Designing a minibinder against a halobacterial ArsR family regulator

An arginine on a target loop stands at one edge of this site, beside a largely nonpolar helical surface flanked by glutamates. The target is an ArsR family transcriptional regulator from Halobacteria, possibly a single domain of it, and the binder is a helical protein of 83 residues. All structures and binding effects here come from computation, and none is measured in a laboratory.

Target sequence: MSDTAPEGFEDPFAEQRRIRELLSQETRHLIIQLILGHPAHLVSLAELDYMIPKNEAAILDQLERLRKADILDVYVHEPNASTRNLPSKFWGPTERGVEILYEHNFLRGVPIARAVYEETKKSERVMRHEGAPRPDLPQGVTDALEFDEPESETPNAR

Starting binder: MSEEVREMKERLISELRVLIEVVESAGDDDDGEDKETLISLLRKMIAYLEEDEVDRLELWMVKFYVKKIRKRIEEEIEEEEAQ

Structure prediction before any mutation:
């Protein structure tokens, strides 16, 4: 028998620890902040690569870890696939991802991430990606991402 | 709050104040709105760091942001000196 649990039983706190570990890694944290800070909450791999001091393969590896955990997903804008030099794949949050990020108070730094991105000088490729058409996020994700109100305004339970 | 976190916080705030002084003392051409926007961002970062709930990961993120903004400021100054 496993020292950690009887056969067929899982530690009831294992998922919470896994999520905390996932969100505490510096590169994954920065990826999430930059995606949430983007005006559309959808970014191409090239936009992330420009901002993050890691190679593209390392960034993609971290994106895939977040996708497997259902924090992020890939959203495809098929019309771009027929246009040279435009991205068709964009990384963005899932609704579950947004809920987890709220629970961990992760969204409070997002306005700073957006402002930093806007103040960063951008290459021609990045500007082209920034202007590329992209899909709409599901309405549930968009509604969950309405964070423009101060945290002190959170609804109180009665 | 650990002593290491407090020291990092104080160091970052000091760096941000220096950057504000650099931006304020840089050329006074027609970029007044751009300067105000950048100074506003730097002050927002200071306010963020002064919140009691700032943890180590958030400090690491601000450190990264300061590095990006410093590079932006340095590049702009170099371009002006080349003219």
């Amino acid at each position: 028998m496993s020292d950690t649990a009887p056969e067929g039983f899982e530690d009831p706190f294992a998922e919470q620890r896994r999520i905390r570990e996932l969100l505490s890694q510096e590169t994954r944290h920065l990826i999430i902040q930059l995606i949430l800070g983007h005006p559309a909450h959808l970014v191409s791999l090239a936009e992330l690569d420009y901002m993050i001091p890691k190679n593209e393969a390392a960034i993609l590896d971290q994106l895939e870890r977040l996708r497997k955990a259902d924090i992020l997903d890939v959203y495809v804008h098929e019309p771009n696939a027929s246009t040279r030099n435009l991205p068709s794949k964009f990384w963005g949050p899932t609704e579950r991802g947004v809920e987890i990020l709220y629970e961990h108070n992760f969204l409070r730094g997002v306005p700073i991430a957006r402002a930093v991105y806007e103040e960063t000088k951008k290459s021609e490729r990045v500007m082209r990606h920034e202007g590329a058409p992209r899909p709409d996020l599901p309405q549930g994700v968009t509604d969950a991402l309405e964070f423009d109100e101060p945290e002190s305004e959170t609804p109180n339970a009665r | 709050m650990s002593e290491e976190v407090r020291e990092m916080k104080e160091r970052l705030i000091s760096e941000l104040r220096v950057l504000i002084e650099v931006v304020e003392s840089a050329g006074d051409d027609d970029d007044g709105e751009d300067k105000e926007t950048l100074i506003s961002l730097l002050r927002k970062m200071i306010a963020y760091l002064e919140e009691d709930e700032v943890d180590r990961l958030e400090l690491w993120m601000v450190k990264f942001y300061v590095k990006k903004i410093r590079k932006r400021i340095e590049e702009e100054i170099e371009e002006e000196e080349a003219q």

At the start, the binder's second helix lays Leu41, Met45 and Tyr48 along the target from Arg108 to Glu119. Its third helix reaches target Glu26, Leu30, Met51 and Val116, while binder Glu51 and Glu58 form salt bridges with Arg108. Each step mutates the incumbent, the best binder so far, and is compared with it.

Step 1 combines K44R, Y48F, E58R and M61F, and is predicted to weaken binding. On the third helix, Arg58 replaces a salt bridge to target Arg108 with a nearby like charge, a plausible cause that is not isolated here. Phe61 reaches more target surface, but binder Tyr65 loses target Ile112. Phe48 keeps the tyrosine's contacts, and Arg44 only grazes the target. The starting design stays.

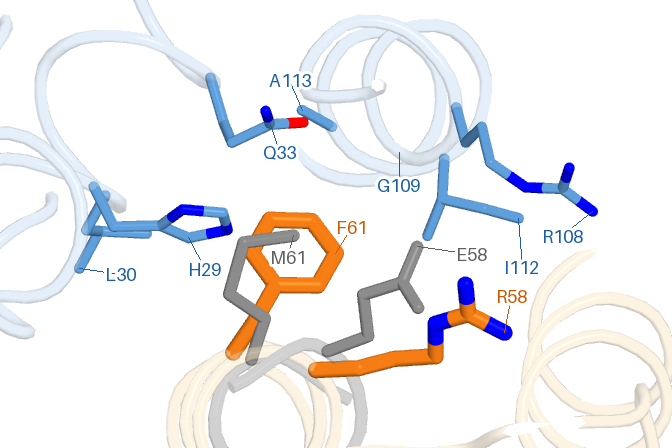
M61F and E58R near target His29, Gln33, Arg108 and Ile112, with old side chains gray, new ones orange and target residues blue. Only one of the repeated predictions is pictured each time, with dashes for its possible hydrogen bonds; the text follows the consensus of the predictions, so the two can differ.

Step 2, L57W with F64W, is expected to reduce affinity greatly. Leu57 had rested on target Ser24, Glu26 and His29, and Phe64 on target Leu30 and Pro53. The mutant cannot be placed on the target with confidence, so its contacts are unknown. One or both tryptophans may be too bulky, and neither is kept.

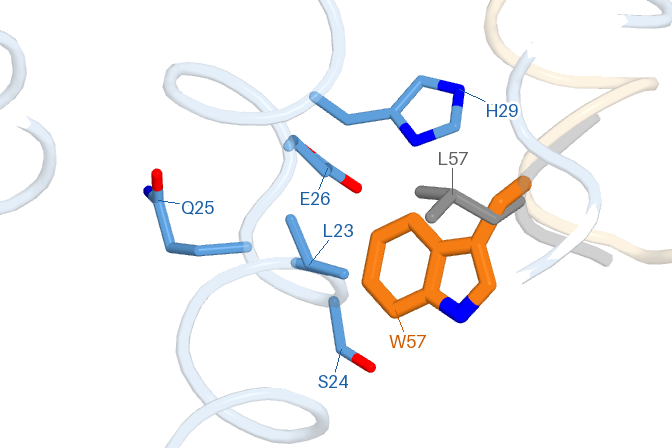
L57W beside target Leu23 through Glu26 and His29.

In step 3, W60F and F64V are predicted to boost binding substantially. Phe60 still lies against target Glu26 but gives up the tryptophan's hydrogen bond to it and the contact with target Leu30. Val64 retains Leu30 and Pro53. Binder Tyr65 gains target Met51, and binder Lys68 now packs against target Tyr50 and hydrogen bonds to its backbone. Smaller side chains may let the third helix settle more closely. The pair enters the incumbent.

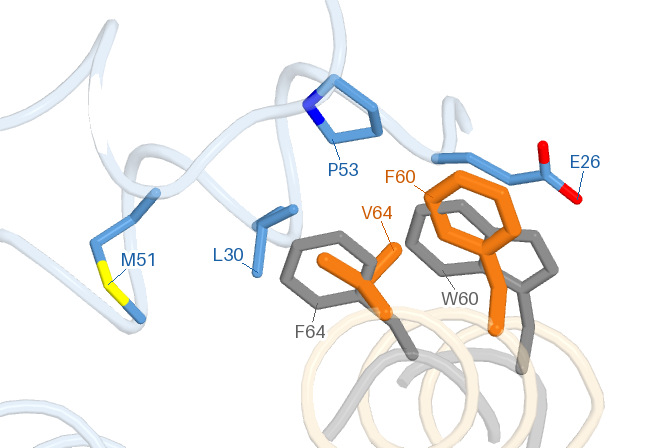
F64V and W60F with target Glu26, Leu30, Met51 and Pro53.

Step 4 brings L41F, E51S, E53R and F60H, which together are predicted to weaken binding sharply. In the binder's loop, Ser51 loses the salt bridge to target Arg108, while Arg53 makes a backbone hydrogen bond to it but brings positive charge nearby. Phe41 touches the same target residues as leucine. His60 hydrogen bonds to target Glu26 and reaches Leu30, which binder Tyr65 loses. No single culprit emerges, and all are dropped.

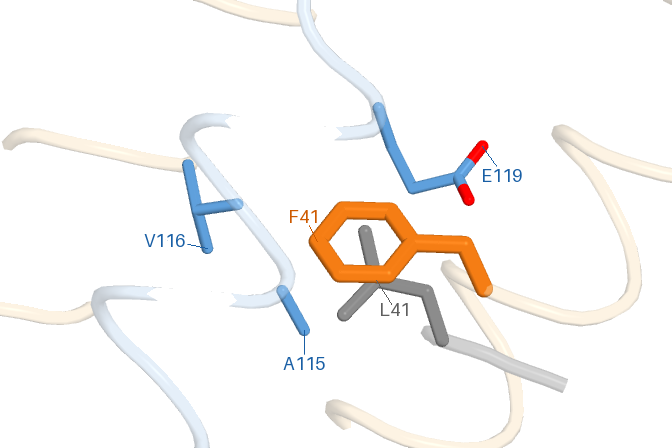
L41F against target Ala115, Val116 and Glu119.

With F60K and V66I, step 5 is expected to reduce affinity. Lys60 keeps the packing on target Glu26 and adds a salt bridge, while position 66 has no lasting target contact in either form. The contacts do not explain the loss, and the incumbent stands.

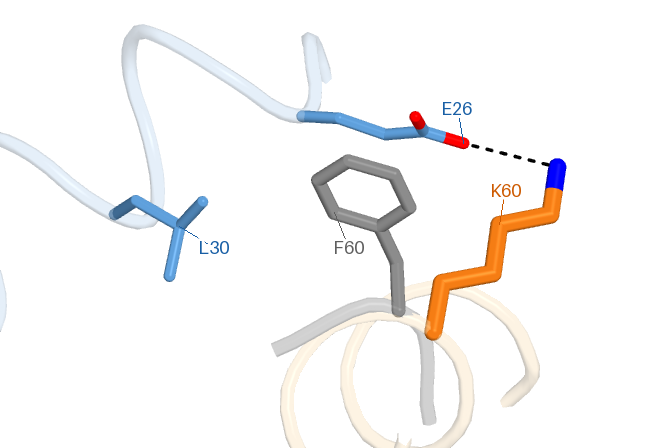
F60K near target Glu26 and Leu30.

Step 6 makes E58H alone and is predicted to diminish binding severely. Histidine hydrogen bonds to target Arg108 and packs against it, but the salt bridge is gone. Binder Met61 loses target Leu30 and binder Lys68 loses its packing on Tyr50, although binder Ile69 gains Val116. Together with step 1, this suggests that Arg108 needs a negative partner here. Glu58 stays.

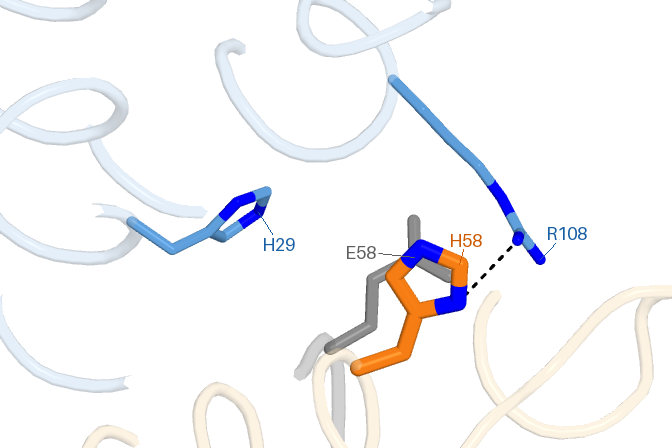
E58H with target His29 and Arg108.

E21R, in step 7, is expected to leave affinity about the same. This first-helix position makes no steady target contact with either charge. Binder Ile69 picks up target Val116 and Glu119 without evident benefit, and the mutation is not retained.

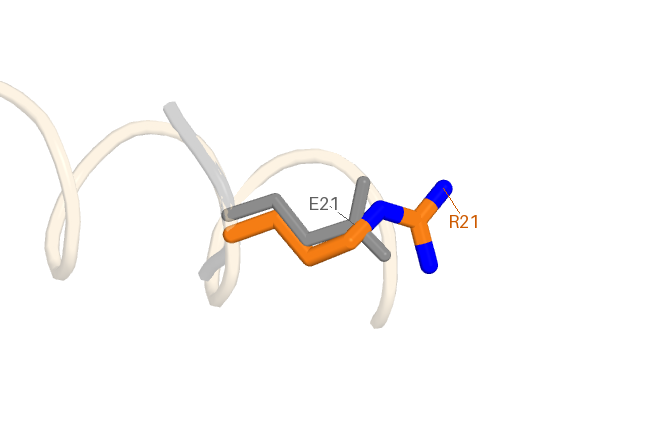
E21R, with no target residue close enough to draw.

Step 8, Y65F, is predicted to strengthen binding. The third-helix tyrosine had sat among target Leu30, Met51, Ile112, Ala113 and Val116. Phenylalanine keeps these and adds Leu34, while binder Met61 gains target Gly109 and binder Ile69 gains Val116. A hydroxyl is costly to bury without a partner, so this nonpolar pocket probably suits the bare ring better. Phe65 joins the incumbent.

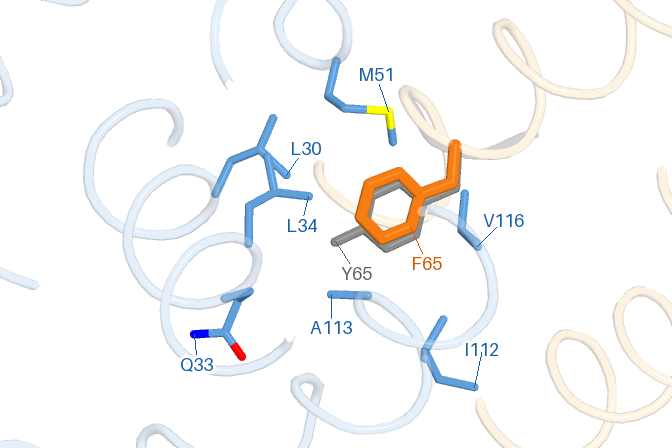
Y65F among target Leu30, Leu34, Met51, Ile112, Ala113 and Val116.

Step 9 pairs T37Q with L57I, with little change in predicted binding. Gln37, on the second helix, only brushes target Glu119, as threonine did. Ile57 loses target Gln25 but holds Ser24, Glu26 and His29, so a similarly sized aliphatic group seems tolerated. Neither is carried forward.

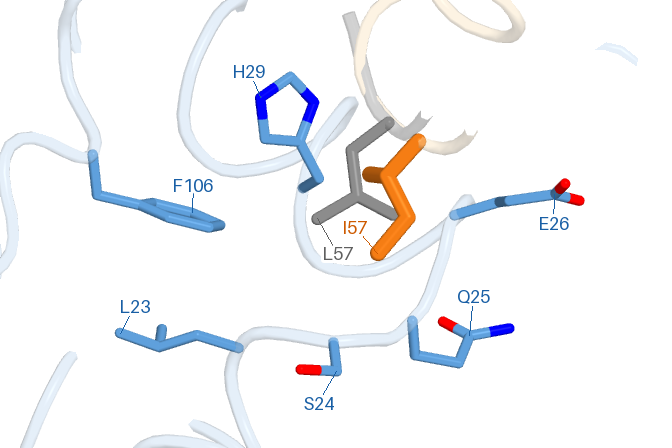
L57I beside target Ser24, Gln25, Glu26, His29 and Phe106.

K44Y, E51V, V54D and E76Y make up step 10, which is predicted to diminish binding. Tyr44 adds target Pro111 to the lysine's contact with Ile112, but Val51 abandons the salt bridge to target Arg108. Asp54 and Tyr76 lose faint contacts with target Arg108 and Lys121, respectively. Binder Glu58 gains a hydrogen bond to target His29, while binder Met61 loses His29 and binder Lys68 its packing on Tyr50. The losses may outweigh the gains, and the set is discarded.

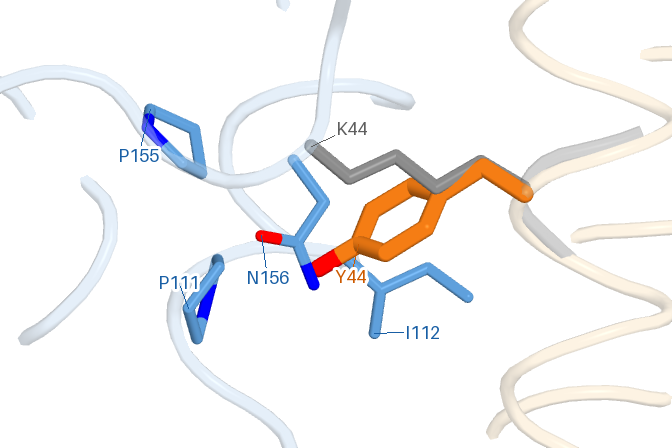
K44Y near target Pro111, Ile112, Pro155 and Asn156.

Step 11 applies L41F, F60Y, F65V and R72D, and is expected to reduce affinity markedly. Of the pocket that Phe65 filled, Val65 reaches only target Val116, which likely leaves a cavity. Phe41 trades Val116 for Ile112, and Tyr60 adds target Leu30. Asp72 hydrogen bonds to the backbone of target Lys121, where arginine had bonded to that of Glu119. The emptied pocket is a likely contributor, though not tested alone. The incumbent is unchanged.

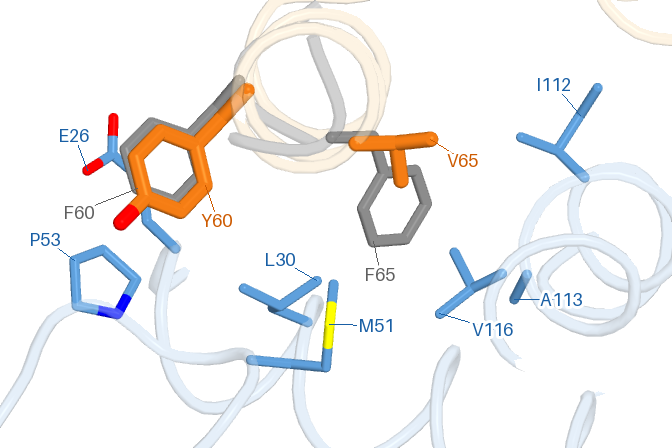
F65V and F60Y with target Glu26, Leu30, Met51, Ile112 and Val116.

In step 12, T37R, Y48F, E51S and F60N are expected to enhance affinity. Arg37 turns a marginal contact with target Glu119 into packing and a salt bridge. Phe48 still covers target Arg108, Gly109 and Ile112, and Asn60 still meets Glu26. Ser51 exchanges its salt bridge to Arg108 for a hydrogen bond, and binder Glu53 and Glu58 also gain contacts with that arginine. Binder Met61 gains target Ile112 as binder Val64 loses Leu30. The new charge pair may help, but Y48F and E51S also appeared in losing sets, and credit belongs to the group. All are adopted.

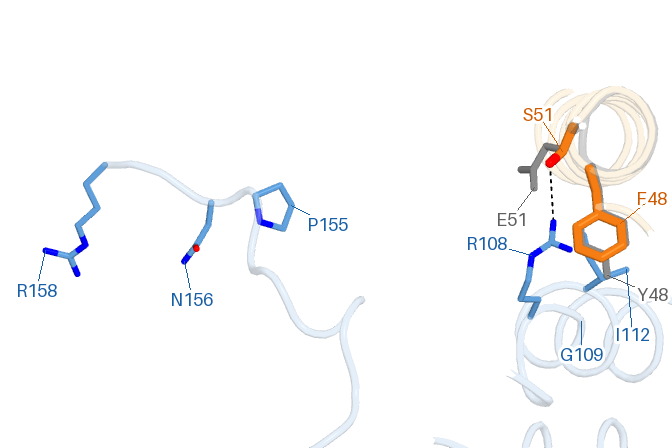
Y48F and E51S near target Arg108, Gly109 and Ile112.

Step 13, E75S with E80D, is predicted to leave binding essentially unchanged. Late in the third helix, position 75 only skims target Lys121 and position 80 has no stable contact, before or after. Both glutamates remain.

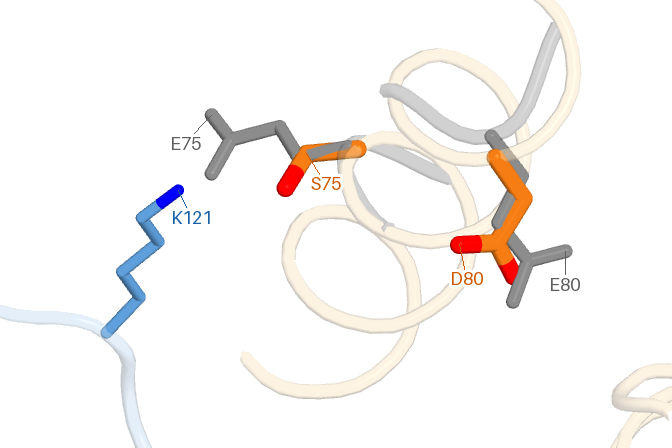
E75S and E80D with target Lys121.

Step 14 introduces I69R, which is predicted to weaken binding greatly. Isoleucine had packed on target Val116, whereas arginine forms a salt bridge with Glu119, and the binder shifts on the target. Binder Val62 and Phe65 gain contacts, but binder Arg37 loses its bridge to Glu119 and binder Leu41 loses Val116 and Glu119. The new arginine appears to compete for an acid that already has a partner, at the cost of nonpolar packing. Ile69 is kept.

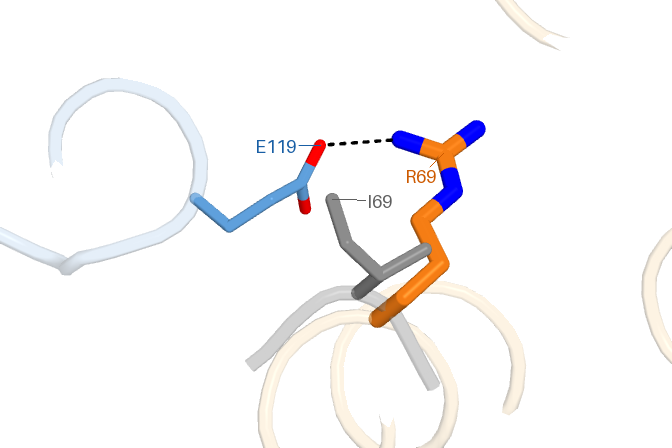
I69R near target Glu119, with the old binder laid onto the new pose.

For step 15, E7R and D55T are expected to have little effect on affinity. Neither the first-helix position nor the loop position holds a target contact, before or after. Binder Lys44 loses target Ile112, and binder Ser51 and Glu53 lose their hydrogen bonds to Arg108, which suggests these contacts are secondary. The incumbent holds.

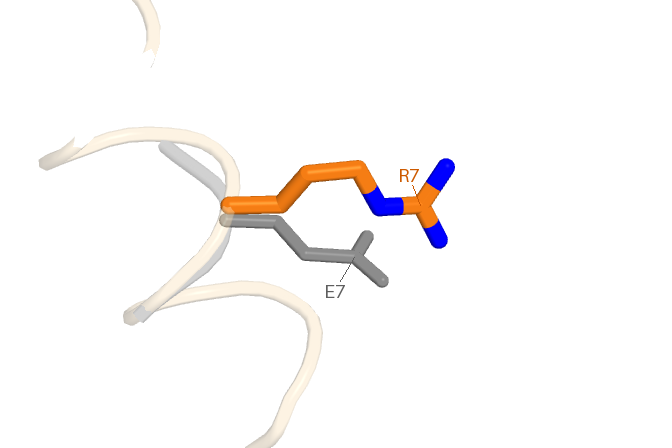
E7R, with no target residue near enough to show.

The best design is the one from step 12, carrying T37R, Y48F, E51S, W60N, F64V and Y65F. Its modelled interface is confident, and it is predicted to bind far more strongly than the start.

Final binder: MSEEVREMKERLISELRVLIEVVESAGDDDDGEDKERLISLLRKMIAFLESDEVDRLELNMVKVFVKKIRKRIEEEIEEEEAQ

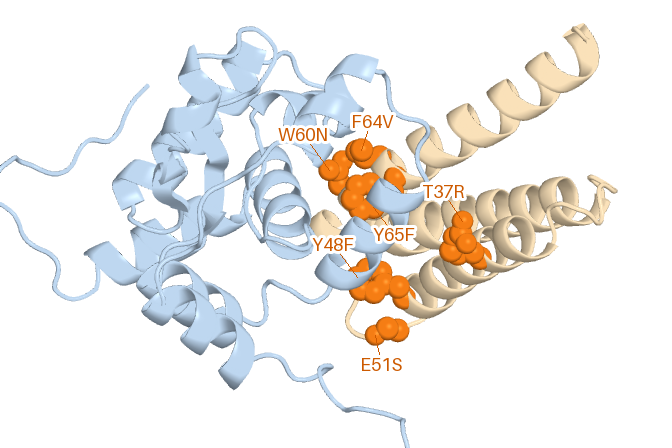
The final complex, with the target pale blue, the binder pale orange and side chains that differ from the start as orange spheres.

The predictions favor a nonpolar center: phenylalanine at binder position 65, in the pocket of target Leu34, Met51, Ile112, Ala113 and Val116, with isoleucine at 69 against Val116. Binder Leu41, Met45, Phe48 and Met61 extend that packing. Around it, the clearest preference is for glutamate at 58 facing target Arg108. The best model also pairs binder Arg37 and Arg72 with target Glu119 and sets binder Lys68 against target Tyr50, though none of these is tested alone.

On evidence from combined mutations, the predictions favor modest side chains at binder positions 57, 60 and 64, such as leucine, asparagine and valine. They argue against losing the acid at 58 or putting arginine at 69, and less directly against shrinking 65, enlarging 41 or placing tryptophans at both 57 and 64. An added salt bridge does not by itself improve predicted binding, and mutations confined to positions away from the interface offer little.